Substitutions in a minibinder against a bacterial SMI1/KNR4 family protein

The target is an SMI1/KNR4 family protein from bacteria, possibly a single domain of it.

Target sequence: MDINWHSLLPNIKREPAATRDEIDQLLADLARPIQADERRSILGAQRNPWPVSHGLHSSWTPIDPSAWPMPGASPTTSWLAFLAWSNGGLVTQGEMEFCFFGTREVREFLLAYQFPEYMPQAIPLGLDGAGNFAVLDVREPAPHAEYPVLVASAGNLGFEDARCLAPSFELFCRRTESVESALD

Starting binder sequence: MRSWLEIYEKYKGVNYKGIIKRYMNSGKNDEDELFEIIVEFYGDFLSEKKIEKLQKNVKKFVEEYKKKR

All structures and changes in binding described here are computational predictions, not experimental observations.

1. F41M is predicted to bind worse than the starting design, which remains the incumbent. In helix 3 of the binder, F41 rests against R47 and P49 of a target loop, and methionine reaches the same residues. A flat, rigid ring may suit proline and arginine better than a flexible chain does. The binder's I37 also loses touch with the target's P51.

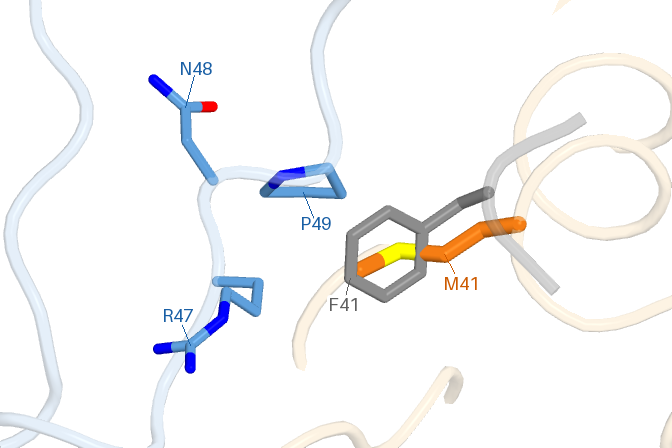
F41M beside target residues R47, N48 and P49, with the old side chain in gray, the new one in orange and the target's residues in blue. Throughout, dashed lines are the polar contacts of just the one model drawn; the text goes by what most predictions agree on, which may be fewer bonds.

2. K17E+E33D ranks far lower and is dropped. K17, in helix 2, forms salt bridges with the target's E160 and D161 and hydrogen bonds with N156 and the L157 backbone, while E33 in helix 3 only grazes the target's H54. The variant has no reliable modelled placement, so its contacts cannot be read. Putting a negative charge beside an acidic patch is the likely cause, although neither substitution is tested alone.

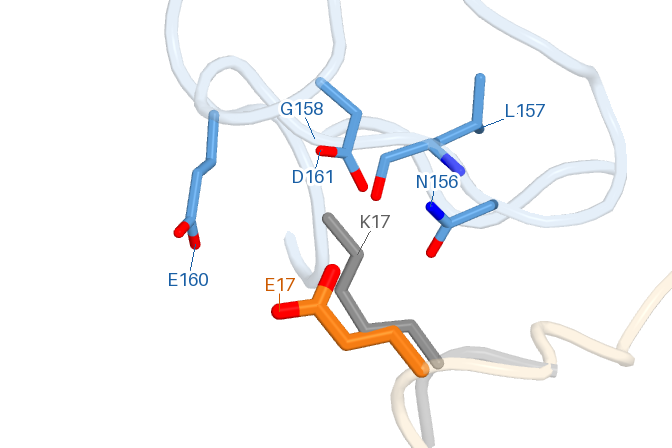
K17E with target residues N156, L157, G158, E160 and D161.

3. K50H ranks about level with the incumbent and is not kept. From helix 4, the lysine lies against the target's G131, hydrogen-bonds to N132 and pairs with E180. Histidine merely brushes A130 and G131, which suggests that the lysine's polar contacts contribute little on balance.

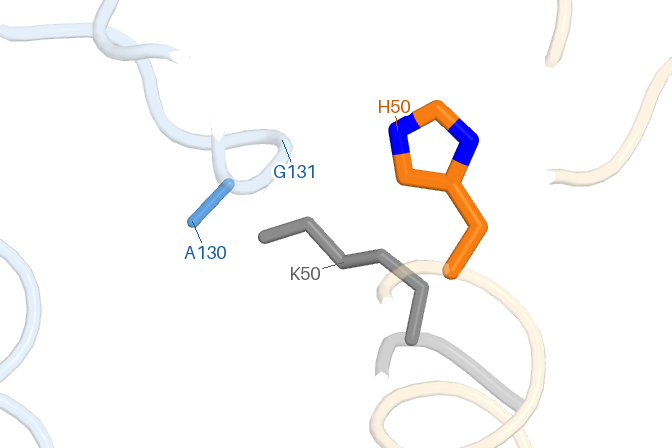
K50H near target residues A130 and G131, with the old binder superposed on the new pose.

4. N15Q is expected to hurt and is discarded. N15 sits in the loop before helix 2, against the target's Y118. The longer glutamine keeps that contact and adds hydrogen bonds to the target backbone at Y113, A154, N156 and L157, while the binder's K17 loses its hydrogen bond to N156. That loss may matter, but the contacts do not readily explain the result.

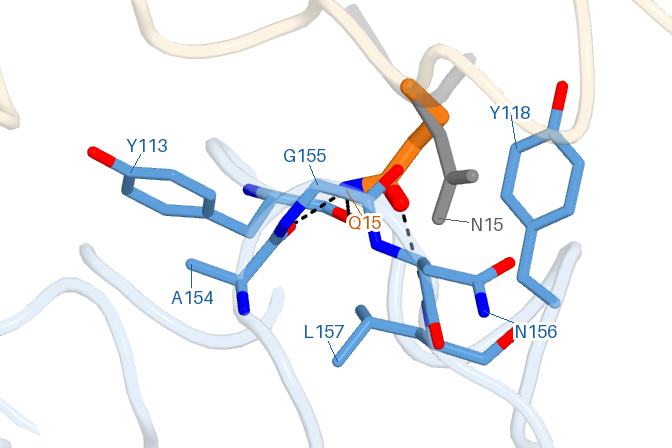
N15Q among target residues Y113, Y118, A154, G155, N156 and L157.

5. With K60R the modelled interaction gets stronger, and this variant becomes the incumbent. Both lysine and arginine at this helix 4 position form a salt bridge with the target's D161. Arginine's broad guanidinium group may engage the carboxylate with better geometry. Elsewhere, the binder's Y8 gains contact with the target's G129, and N15 with the target's N156, so a subtle resettling could also contribute.

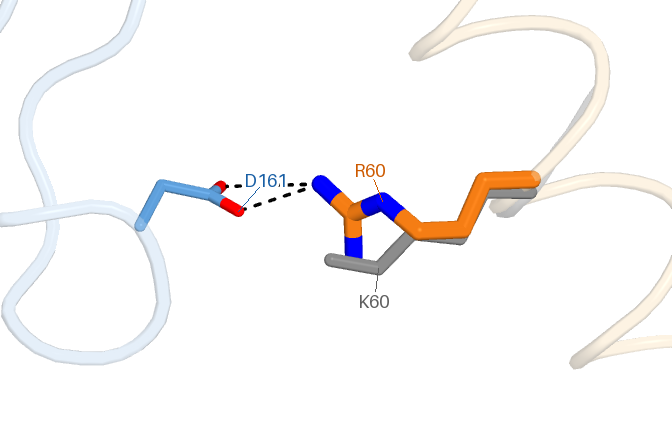
K60R and target residue D161.

6. Y8F leaves predicted binding essentially unchanged, and the tyrosine stays. Y8, in helix 1, lies among the target's Y113, L127, F133 and A154 and hydrogen-bonds to D128 and the backbone of the surrounding loop. Phenylalanine keeps the hydrophobic contacts and a backbone hydrogen bond to Y113 but gives up the bonds to the loop. The hydroxyl seems dispensable, perhaps because its bonds only repay the cost of removing it from water.

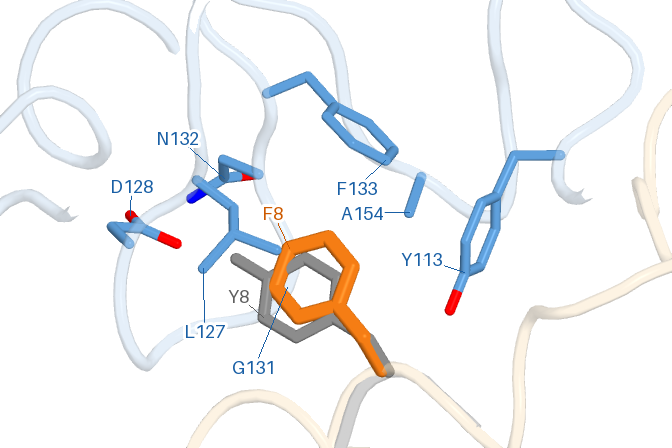
Y8F with target residues Y113, L127, D128, G131, N132, F133 and A154.

7. Y8H also ranks about the same, so the incumbent stands. The smaller, more polar ring retains contact only with the target's Y113, including the backbone hydrogen bond, and the binder's W4 loses the target's F98. The contacts do not explain why so much lost packing costs so little.

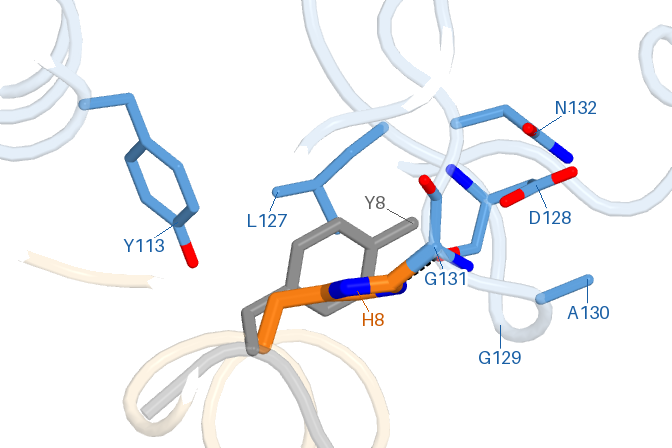
Y8H with target residues Y113, L127, D128, G129, A130, G131 and N132.

8. Y8R is expected neither to help nor to hurt, and is not adopted. Arginine leaves the tyrosine's site to lie against the target's F109 and form a salt bridge with E108, still with the backbone bond to Y113. The binder's W4 loses the target's F98, D128 and G129. The new charge pair may offset these losses, but the histidine result already suggests that the tyrosine's site need not be filled.

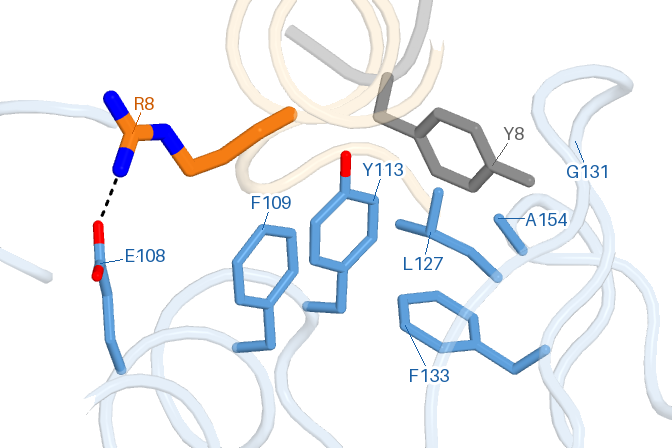
Y8R with target residues E108, F109, Y113, L127, G131, F133 and A154.

9. K28A+K49L is predicted to destabilize the complex and is set aside. K28, in the loop after helix 2, touches the target's H54, and K49 in helix 4 forms salt bridges with the target's E180 and D184. Neither replacement keeps a lasting contact. Leucine cannot complement those acidic residues, which is a plausible cause, but its effect cannot be separated from that of K28A.

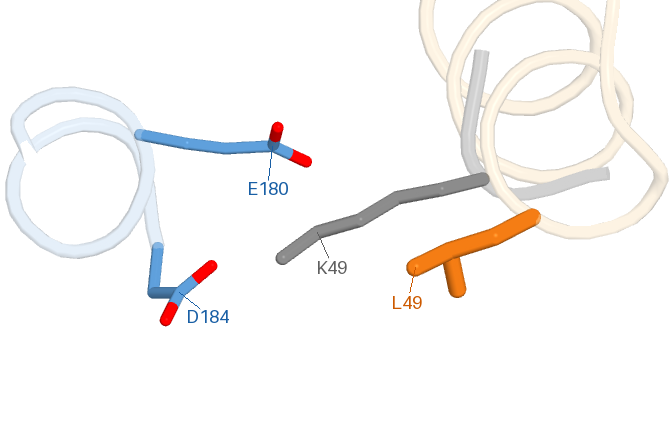
K49L near target residues E180 and D184.

10. For E9K+Y11F the ranking hardly moves, and the incumbent is retained. Both positions are in helix 1. E9 scarcely reaches the target's Y113, whereas lysine lies along E108 and F109 and makes a salt bridge with E108. Y11 rests against the target's Y113, A154 and G155, but phenylalanine only skims Y113. A gain and a loss may cancel here, or both may be minor.

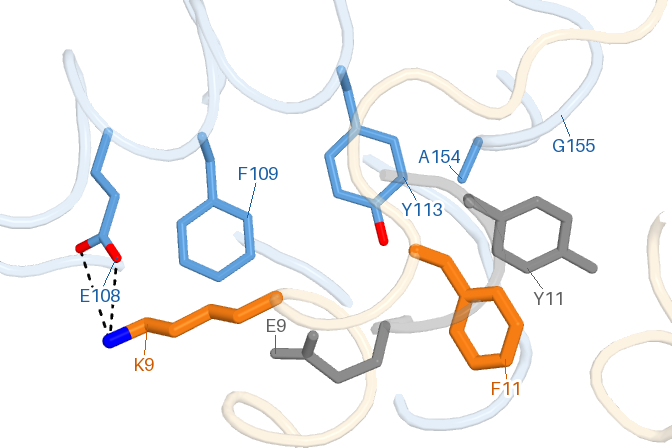
E9K+Y11F with target residues E108, F109, Y113, A154 and G155.

11. M1G+F61Y is predicted to bind better and takes over as the incumbent, with K60R still in place. At the binder's N-terminus, glycine gives up methionine's contact with the target's C99. In helix 4, F61 is only marginally in contact with the target's D161, while tyrosine hydrogen-bonds to both N156 and D161. The added hydroxyl suits this polar patch and is the likelier source of the gain, though no variant isolates it.

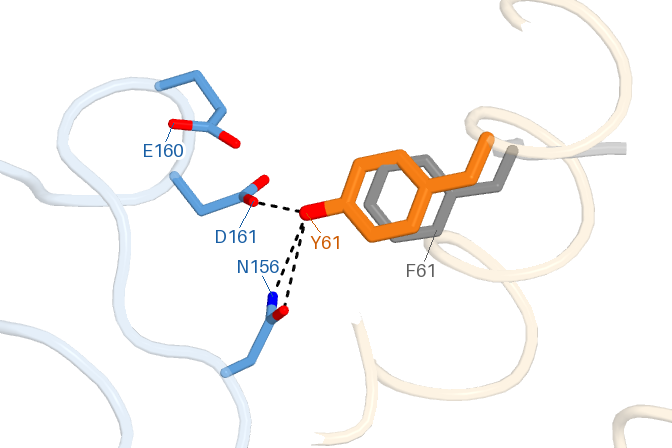
F61Y with target residues N156, E160 and D161.

12. Y61R makes the modelled interaction weaker, so Y61 stays. Arginine trades the tyrosine's hydrogen bonds for salt bridges with the target's E160 and D161, and the binder's N15 loses contact with the target's N156. The binder's K17 and R60 already serve this acidic patch. Another positive charge may therefore be worth less than a neutral donor that also reaches N156.

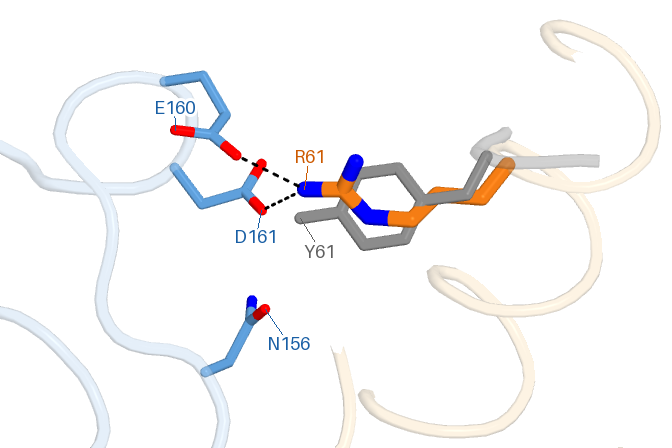
Y61R with target residues N156, E160 and D161.

13. W4Y+N15S ranks lower and is not carried forward. In helix 1, W4 covers the target's L90, E97, F98, C99, L127, D128 and G129, of which tyrosine keeps only C99, L127 and G129. Serine at position 15 still touches the target's Y118 but exchanges contact with N156 for a hydrogen bond to the G155 backbone. Either the reduced coverage or the altered loop contact could be responsible.

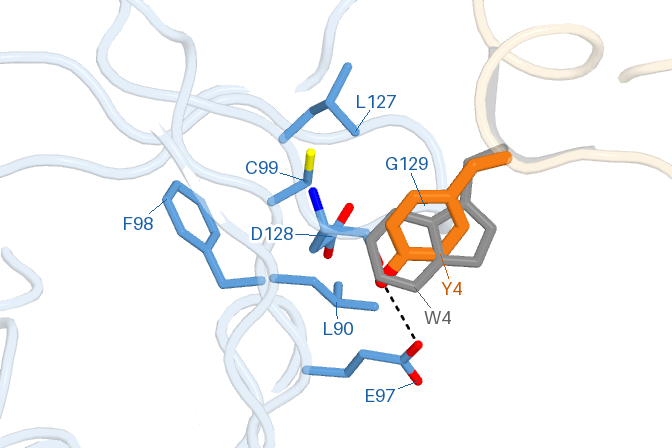
W4Y with target residues L90, E97, F98, C99, L127, D128 and G129.

14. K17R makes no appreciable difference to predicted binding, and the lysine is kept. Arginine preserves the salt bridges with the target's E160 and D161 and the hydrogen bond to N156, and it also bonds to the L157 backbone. Either long, positive side chain appears to satisfy this site.

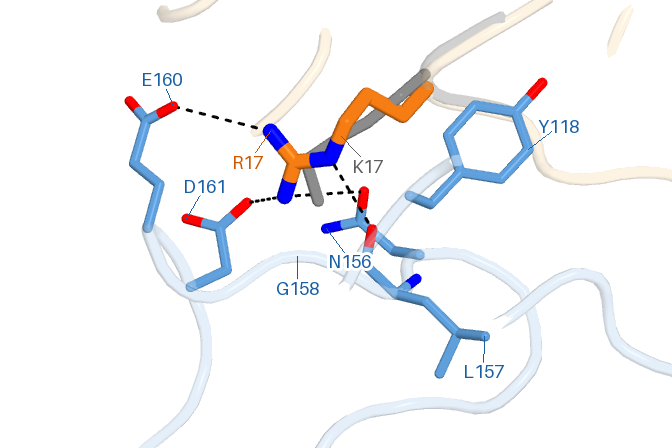
K17R with target residues Y118, N156, L157, G158, E160 and D161.

15. W4M ranks alongside the incumbent without replacing it. Methionine holds on to the target's E97, L127, D128 and G129 but loses L90, F98 and C99, while the binder's L5 gains contact with L127. A flexible hydrophobic chain seems sufficient here, so reduced coverage alone is a doubtful explanation for the W4Y+N15S result.

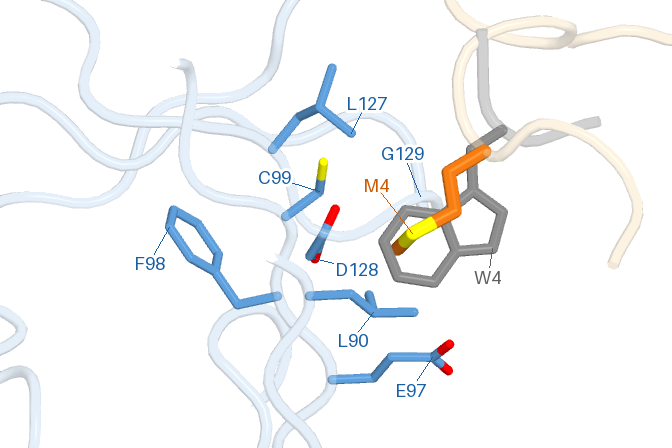
W4M with target residues L90, E97, F98, C99, L127, D128 and G129.

16. F41M, now made on the current incumbent, is predicted to bind far worse and is rejected. Methionine touches the target's N48 as well as R47 and P49. However, the binder's K10 loses its backbone hydrogen bond to R47, and Y8 loses its contacts with the target's G129. The ring may hold this target loop in a way that supports other parts of the interface, though the size of the drop is not obvious from the contacts.

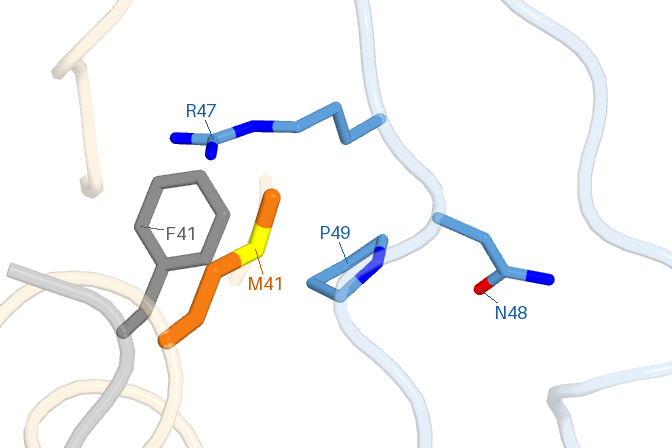
F41M with target residues R47, N48 and P49.

17. Y8D+N57A is expected to hurt, and the incumbent holds. Aspartate keeps the backbone bond to the target's Y113 and touches L127 and G129, but it places a negative charge close to D128. In helix 4, N57 makes only glancing contact with the target's N156 and D161, and alanine with N156 alone. The binder's Y61 also loses its hydrogen bond to N156. Since position 8 tolerates phenylalanine, histidine and arginine, repulsion is a more plausible cause than loss of the ring, but N57A may contribute.

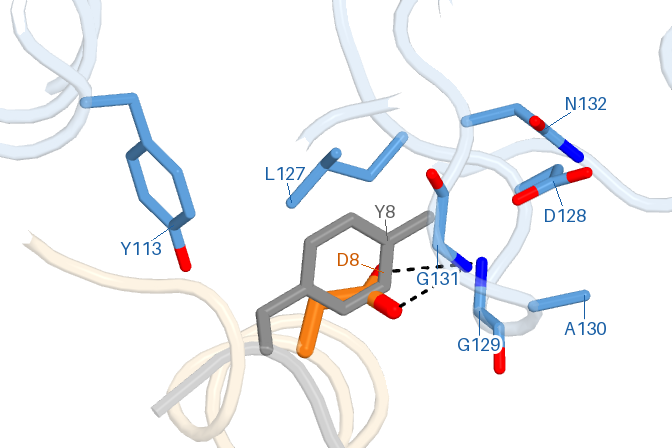
Y8D with target residues Y113, L127, D128, G129, A130, G131 and N132.

The best design overall is the incumbent from variant 11, carrying M1G+K60R+F61Y. It ranks far higher than the starting design, and its interface is predicted with confidence.

Final binder sequence: GRSWLEIYEKYKGVNYKGIIKRYMNSGKNDEDELFEIIVEFYGDFLSEKKIEKLQKNVKRYVEEYKKKR

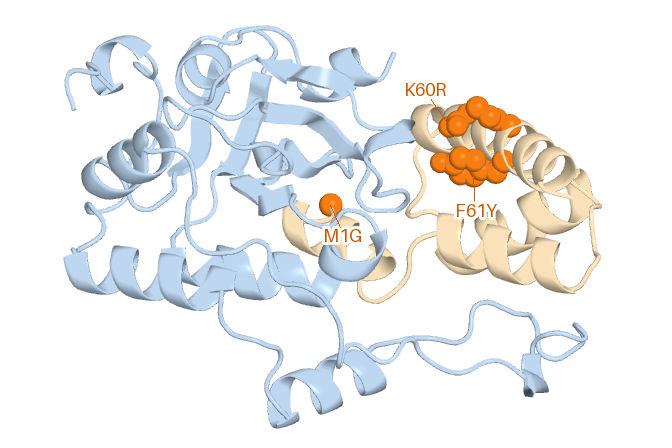
The whole final complex, with the target in pale blue, the binder in pale orange and the side chains that differ from the start as orange spheres.

The predictions favor a binder that meets the target's N156, E160 and D161 with positive charges and a neutral hydrogen-bond donor: lysine or arginine at binder position 17, arginine at 60 and tyrosine at 61. They also favor phenylalanine at 41 against the target's R47 and P49, next to the untested binder residues I19, Y23 and I37 around W50. Binder position 4 takes tryptophan or methionine over the target's L127, and asparagine is the best supported choice at 15. Lysine at 49, facing the target's E180 and D184, appears worth keeping, while positions 8 and 50 are more forgiving than their contacts suggest.

The predictions argue against methionine at binder position 41, glutamine at 15 and arginine at 61. On the less certain evidence of paired substitutions, they also disfavor acidic residues at 17 or 8, where the target presents carboxylates of its own.